The starting design was an 86-residue minibinder directed at a transcription elongation factor from Alphaproteobacteria. All structures and binding effects described here are computational predictions, not measurements.

Target sequence: MARGTVRMLLRHDLVAMAEVPLDDGRRADLMALDSRGNIIIVEIKVSRADLLGDAKWTDYLRSCDRFYWAIPAGFDTSPLDGEAFLPARTGVIVADRYDAAIVREAHTDPLSSAARKRNTLAFARRAGRRLIGLIDPEAGALS

Starting binder: SKGEEIIEFYLKHLKKLAKEATPSSIENFRRLFRLMLRQFEVEGVEMGKQFYPYAKAILEMLIKANEEGKRVGEELLKELEEFAKQ

Predicted structure:
Amino acid sequence: MARGTVRMLLRHDLVAMAEVPLDDGRRADLMALDSRGNIIIVEIKVSRADLLGDAKWTDYLRSCDRFYWAIPAGFDTSPLDGEAFLPARTGVIVADRYDAAIVREAHTDPLSSAARKRNTLAFARRAGRRLIGLIDPEAGALS
Amino acid sequence: SKGEEIIEFYLKHLKKLAKEATPSSIENFRRLFRLMLRQFEVEGVEMGKQFYPYAKAILEMLIKANEEGKRVGEELLKELEEFAKQ
Repeated sequence: MARGTVRMLLRHDLVAMAEVPLDDGRRADLMALDSRGNIIIVEIKVSRADLLGDAKWTDYLRSCDRFYWAIPAGFDTSPLDGEAFLPARTGVIVADRYDAAIVREAHTDPLSSAARKRNTLAFARRAGRRLIGLIDPEAGALS
Repeated sequence: SKGEEIIEFYLKHLKKLAKEATPSSIENFRRLFRLMLRQFEVEGVEMGKQFYPYAKAILEMLIKANEEGKRVGEELLKELEEFAKQ
């Protein structure tokens, strides 16, 4: 699912990175950034139990302009229409290993200037660290 | 079966997107339809034959919605027909 979602995001000028640590100690499954500084978080859920078990998912909303759930086909989406999952705020992506499609658009709730700056810098620094780790694994281990 | 449930899931969401028929909904319809075609390939010829009439009917709905829906729906109909020739 992550590959399909990342490919779809890239077609929309959104460059994604997996497993992004956030200021509050949570880790986003995917965080993506476009050329204008728009920030998207996508959380991947593969089962009803996985979805219902994340009681603190609303914490992600402080770190993004738009939030999506990514689910496989055949997943029962009815819980995502419930008030607990903020259906007027959150979107839904259906993904496989090769591609993805948005089946519910997310509402854009713009980050404050301060939150945008913090998350953009955190994304850029994490991306730089991961790139160094690929090029020079010894240097990557120092971080 | 599980394969049937997955295809029915796709058809449900495709129908919703075709009814919305905005430029964004039509773009996402195109991608979702291609995900479903991949699922037909996984499930095999008999599953594809079973759901072919429903897939075609949804494409006809999109084709009748507006000019962009017609363009995308006709493109996808060619892809569906190519699958059916297998």

The binder lay against the target with two helices. On helix 1, I6 and Y10 rested on the target's loop residue A73, F9 reached across A73, G74, T77 and V94, and H13 met V103. On helix 2, L32 covered the target's strand residues V94, A101 and V103, while N28 hydrogen-bonded to the backbone of I102 and S24 to E105. The binder's R31 formed a salt bridge with D99, though it also lay against the like-charged R11. Further along, L35 touched the target's D99, and R38 paired with D96 beside Y98.

Each trial edited the parent, meaning the best binder so far, and was compared with it.

Trial 1 made F9A and K16M, which were predicted to weaken binding greatly. Alanine only grazed the target's A73 and G74, giving up the ring's reach to T77 and V94. M16 lost the lysine's faint touch on V103. The missing ring seems the larger loss, but the edits were not separated.

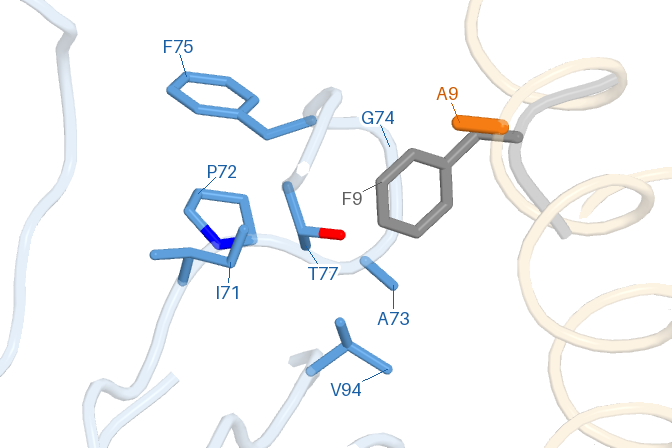
F9A near target A73, G74, T77 and V94, with the old side chain gray, the new one orange and target residues blue. Throughout, dashed lines are the polar contacts of just the one model drawn; a bond that most other predictions lack is treated as absent in the text.

In trial 2, R38I likely lost to the parent on binding by a wide margin. Arginine had paired with the target's D96 and leaned on Y98. Isoleucine, short and uncharged, kept neither contact, and the binder's L35 also left D99. This end of helix 2 appears to need a long, positive side chain.

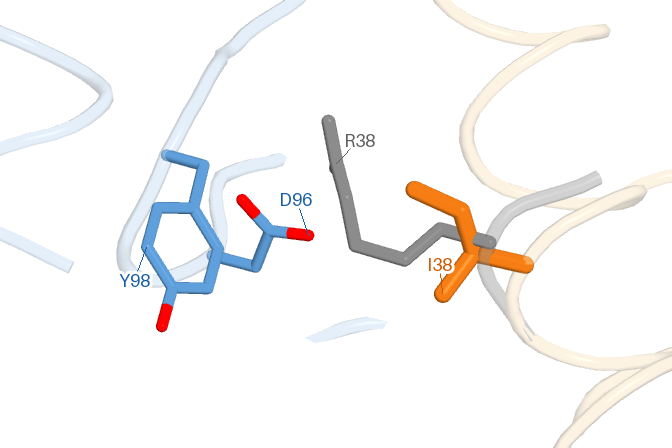
R38I with target D96 and Y98.

Trial 3 introduced E27D, and modelled binding moved neither up nor down to any clear degree. Both acids just brushed the target's H12, so shortening this peripheral side chain probably had little to disturb. The parent stayed.

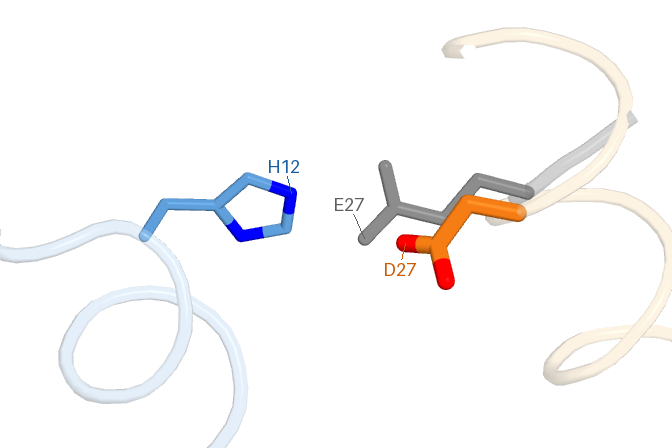
E27D with target H12.

Trial 4 combined N28F and R31W, and the predicted call was sharply reduced binding. The variant could not be placed reliably on the target. The edits removed both a hydrogen bond to the I102 backbone and a salt bridge to D99, and added two bulky rings. Any of these changes could have contributed.

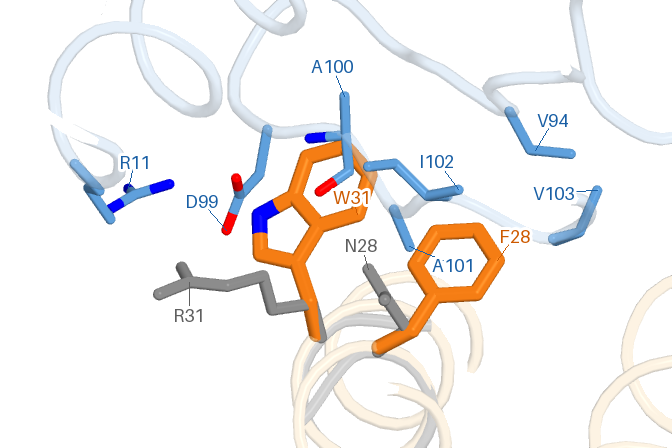
N28F and R31W laid onto the parent's pose, near target R11, D99 and I102.

Swapping in F9Y and L32F in trial 5 was expected to leave a much weaker binder. F32 kept leucine's partners V94, A101 and V103, but Y9 only skimmed T77. The binder's I6 and Y10 made new contacts around G74, while S24 lost its bond to E105. The larger side chains may have nudged the binder out of its seat.

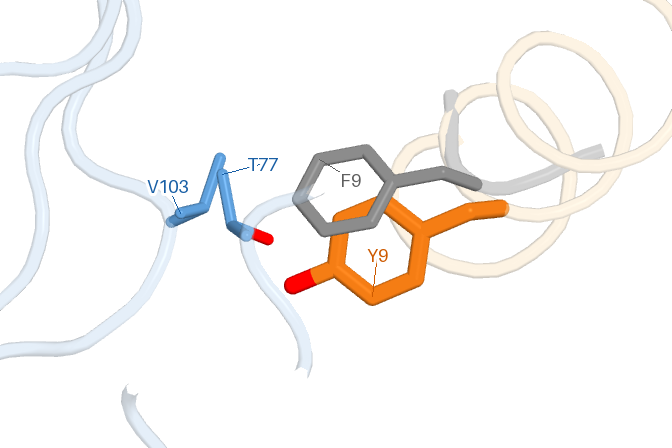
F9Y near target T77 and V103, with the old binder laid onto the new pose.

Trial 6, with L35H and R38L, yielded a binder predicted to grip far less firmly. H35 gained a hydrogen bond to the target's D99, but L38 held neither D96 nor Y98, and F9 slipped off T77. As in trial 2, losing the arginine's salt bridge is a plausible cause.

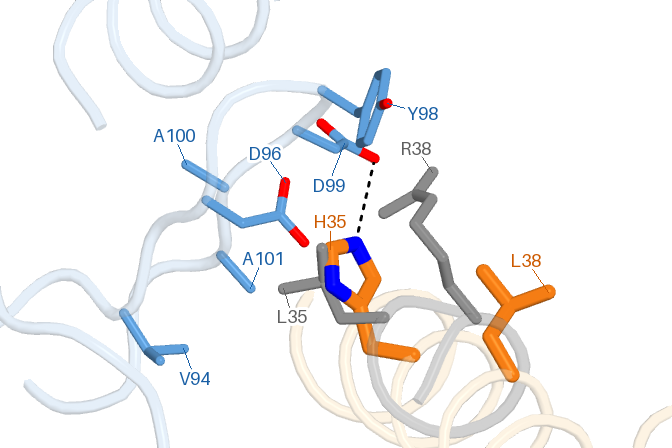
L35H and R38L near target D96, Y98 and D99.

In trial 7, N28D was predicted to weaken binding severely. No dependable bound arrangement emerged, although the side chain hardly changed size. Asparagine can donate a hydrogen bond to a backbone carbonyl, whereas aspartate ordinarily cannot. That may explain the loss at the target's I102, and the new negative charge near E105 may have added to it.

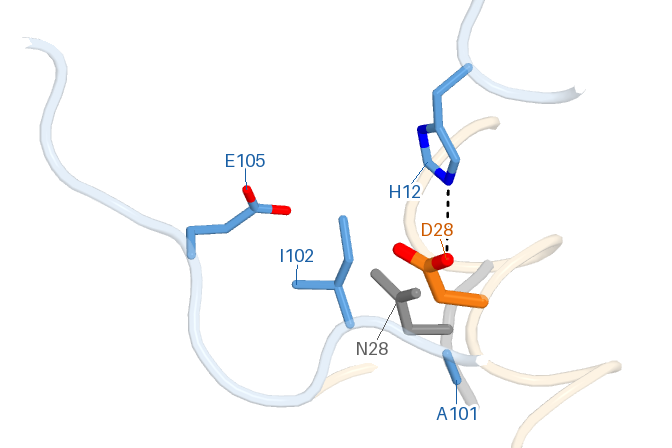
N28D among target H12, A101, I102 and E105.

Trial 8 made I6V, which likely tied with the parent on binding. Valine rested on the target's A73 just as isoleucine had, suggesting that a smaller hydrophobic group suffices here. The edit was not carried forward.

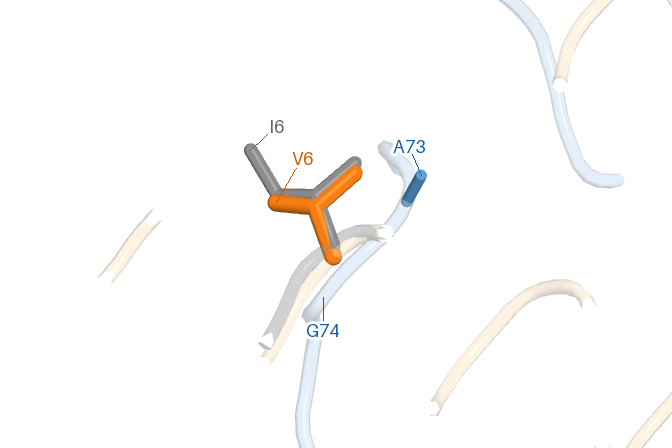
I6V with target A73 and G74.

After L32M and L35F in trial 9, modelled binding moved steeply downward. The variant's position on the target was uncertain. The two leucines had covered V94, A101, V103 and D99, and their replacements may have fitted that surface poorly, though neither can be singled out.

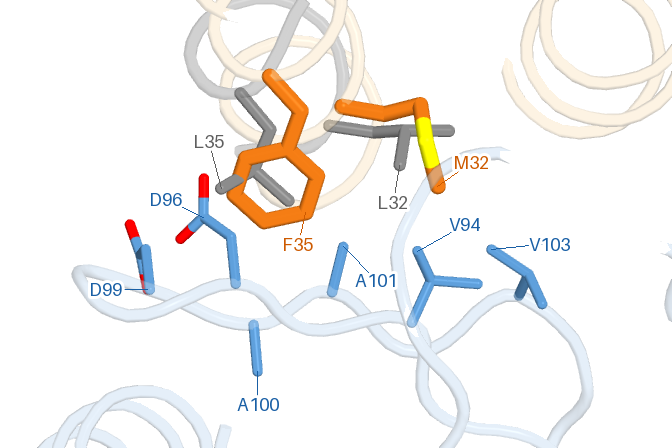
L32M and L35F near target V94, D99, A101 and V103.

Trial 10 paired F9N with E27D, and the predicted call was little change in binding. N9 hydrogen-bonded to the target's G74 backbone and lay along F75 and D76, while D27 still brushed H12. The binder's H13 gained a hydrogen bond to T77, but L32 left V94 and V103. The new polar contacts may have offset the lost hydrophobic ones. The parent was retained.

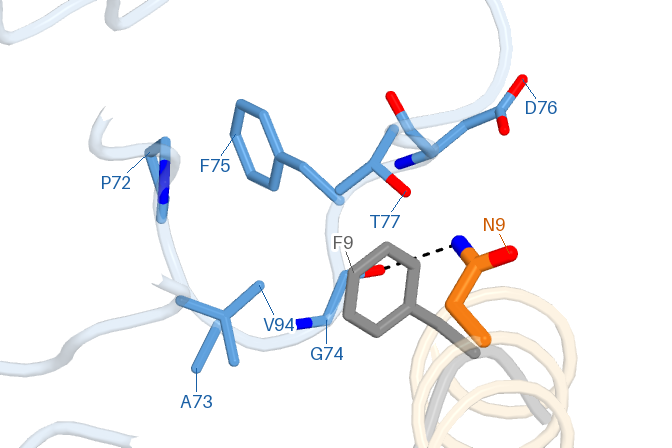
F9N near target G74, F75, D76 and T77.

Swapping in H13Q and K16W in trial 11 was expected to give a far weaker binder. Q13 kept only a trace of histidine's contact with the target's V103, and W16 found no lasting partner. Although L35 picked up A95, F9 lost T77 and S24 lost E105, suggesting that the disturbance reached both helices.

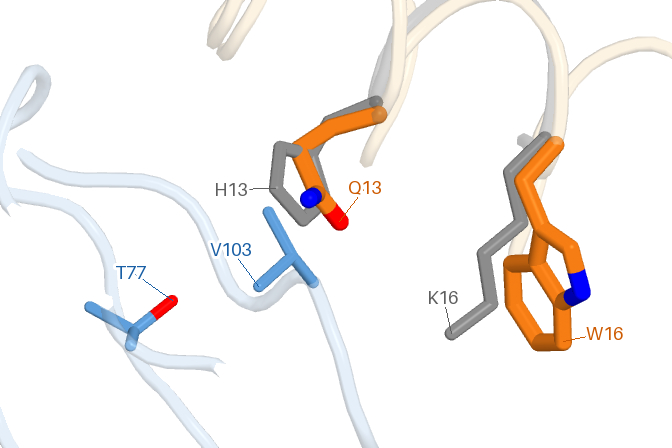
H13Q and K16W with target T77 and V103.

Trial 12, with H13Y, yielded a binder predicted to grip more firmly. Tyrosine kept the contact with the target's V103 and also reached T77, lying against it and forming a hydrogen bond. The binder's F9 added F75. A longer aromatic side chain with a polar tip seems well suited to spanning a valine and a threonine. This variant became the parent.

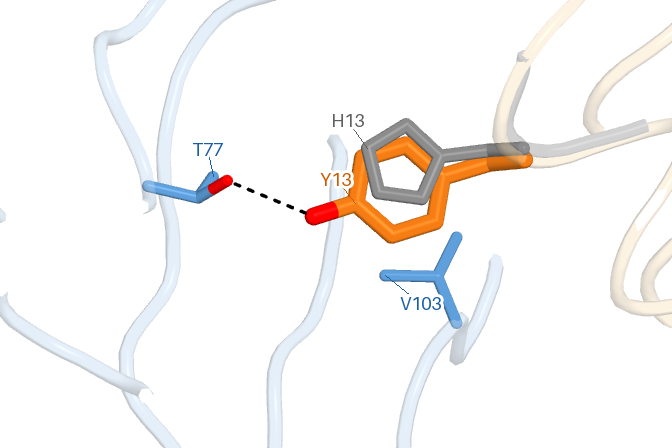
H13Y with target T77 and V103.

In trial 13, F9N was predicted to weaken binding greatly. In the new parent, F9 touched the target's I71, A73, G74, F75, T77 and V94. Asparagine replaced all this with a hydrogen bond to the A73 backbone, and L32 lost V103. The same edit had been tolerated in trial 10, alongside H13 and D27, so its cost appears to depend on the surrounding residues.

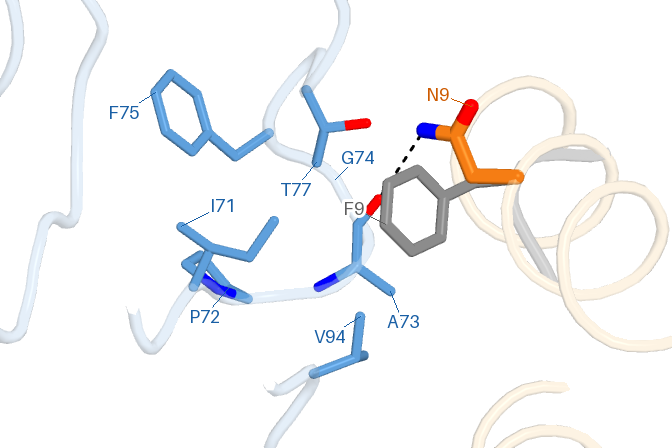
F9N near target I71, A73, G74, F75, T77 and V94.

In trial 14, Y10M likely lost heavily to the parent on binding. Methionine still touched the target's A73, but the binder's I6 and F9 both left that residue, and L32 left A101. The tyrosine ring may have helped hold helix 1 in register on the loop, a role that its own contact would not reveal.

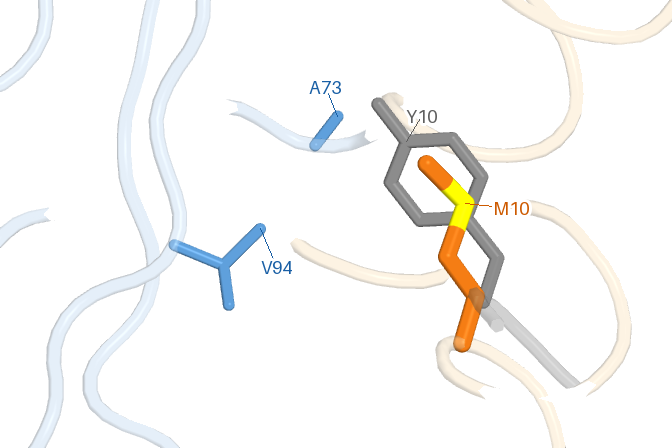
Y10M with target A73 and V94.

With I6N and Y10K in trial 15, modelled binding moved far downward. No trustworthy placement was found. Both original residues had offered nonpolar surface to the target's A73, whose methyl group probably gains little from an amide or a charge.

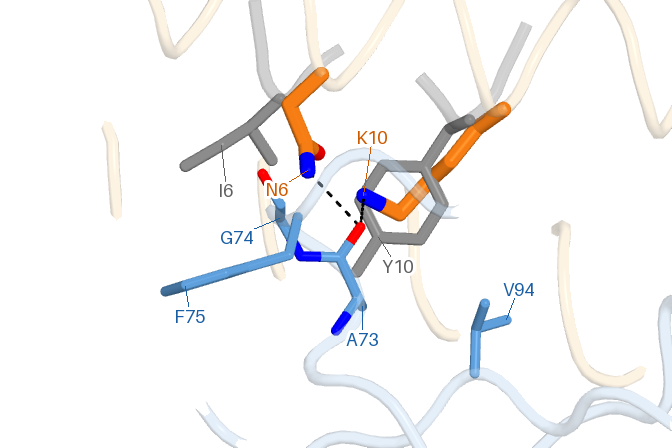
I6N and Y10K near target A73, G74 and F75.

Trial 16 combined I6R and L35E, and the predicted call was strongly reduced binding. How the variant would sit was unclear. Arginine replaced a hydrophobic contact with the target's A73, and glutamate put a negative charge where leucine had met D96 and D99. Repulsion from those aspartates is plausible, but it was not tested alone.

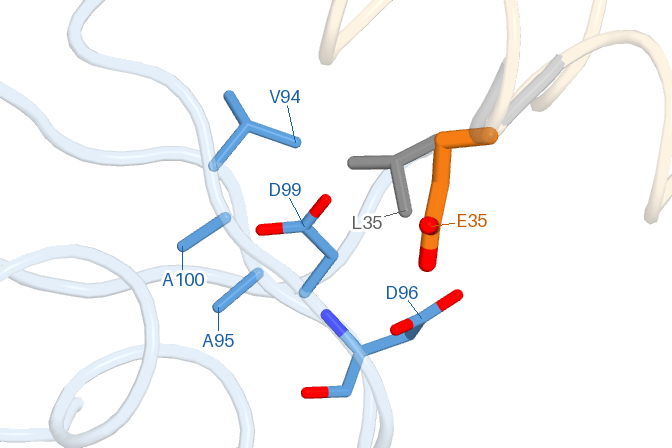
L35E laid onto the parent's pose, near target V94, D96 and D99.

Swapping in F9A and R38M in trial 17 was expected to leave a much weaker binder. This variant also lacked a reliable fit. It had given up both the ring on the target's A73 loop and the charge that paired with D96, probably loosening both helices at once.

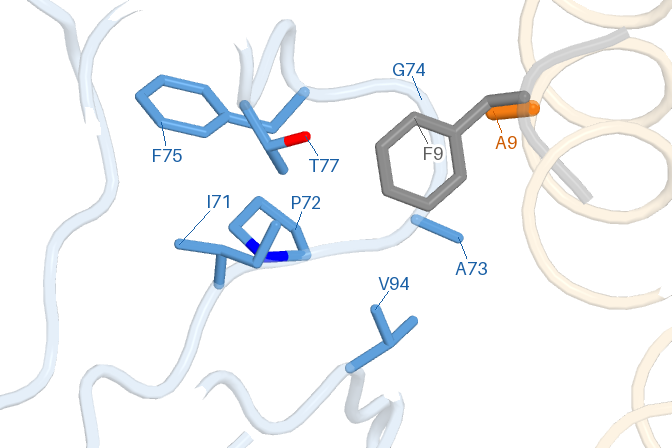
F9A near target I71, A73, G74, F75, T77 and V94.

Trial 18, with E5K and L35M, yielded a binder predicted to grip more firmly. K5 lightly touched the target's G74, where glutamate had made no regular contact. M35 kept D96 and D99 and extended to V94, A95 and A100, although L32 lost V103. Flexible methionine may follow this surface better than branched leucine, and the charge reversal may suit an acidic site, but the credit cannot be divided. Both edits passed into the new parent.

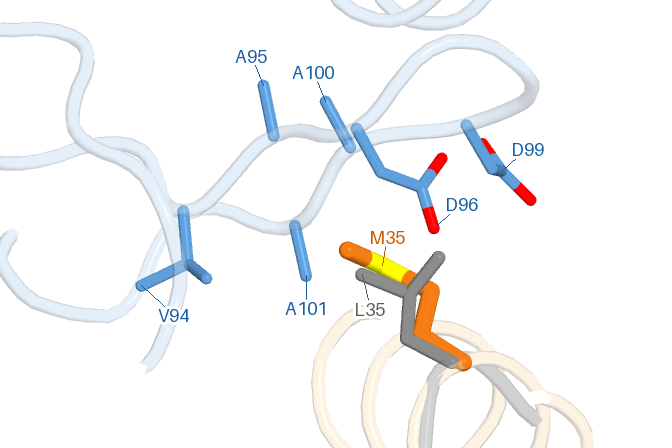
L35M near target V94, A95, D96, D99 and A100.

In trial 19, F9V was predicted to weaken binding. Valine held only the target's A73, leaving I71, G74, F75, T77 and V94, though the binder's Y13 picked up V94. Hydrophobic character without the ring's reach was apparently not enough, and the parent stayed.

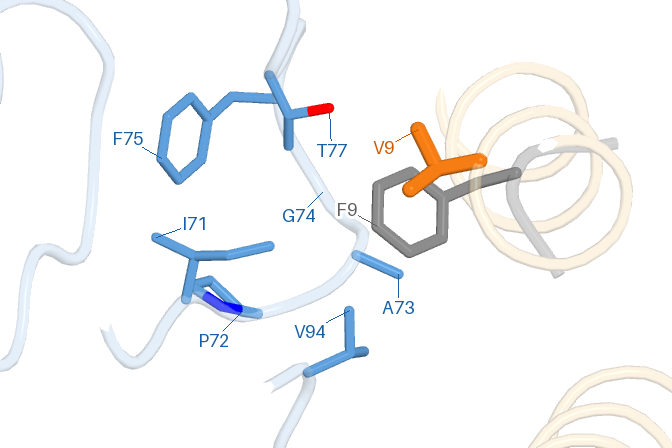
F9V near target I71, A73, G74, F75, T77 and V94.

The best design overall came from trial 18 and carried E5K, H13Y and L35M. It was predicted to bind far better than the start, with a confidently modelled interface in which the binder's K16 also hydrogen-bonded to the V103 backbone and L17 rested against that residue.

Final binder: SKGEKIIEFYLKYLKKLAKEATPSSIENFRRLFRMMLRQFEVEGVEMGKQFYPYAKAILEMLIKANEEGKRVGEELLKELEEFAKQ

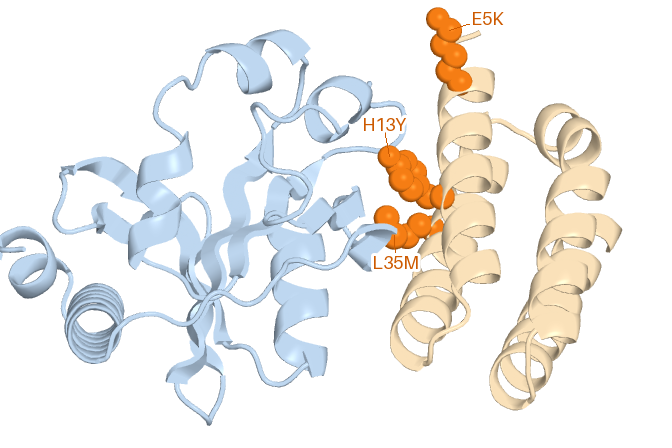
The final complex, with the target pale blue, the binder pale orange and side chains that differ from the start as orange spheres.

For this target, the predictions favor a binder whose first helix covers the A73 loop and its neighbors with aromatic rings: F9 reaching across to V94, Y10 on A73, and Y13 linking T77 to V103. Isoleucine or valine serves at binder position 6, and either acid at position 27. On the second helix, they favor the neutral amide of N28 against the target's I102 backbone and the long, positive R38 against D96. The best design also kept S24 facing E105, R31 facing D99 and L32 over V94 and A101, though none was edited alone. Methionine at position 35 was favored together with lysine at position 5.

The predictions argue against an acid at binder position 28, a hydrophobic replacement for R38, methionine at position 10, and shrinking F9 once Y13 is present. Less certainly, since the edits came in pairs, they discourage polar or charged residues at position 6, an acid at position 35, and bulky rings at positions 28, 31, 32 and 35.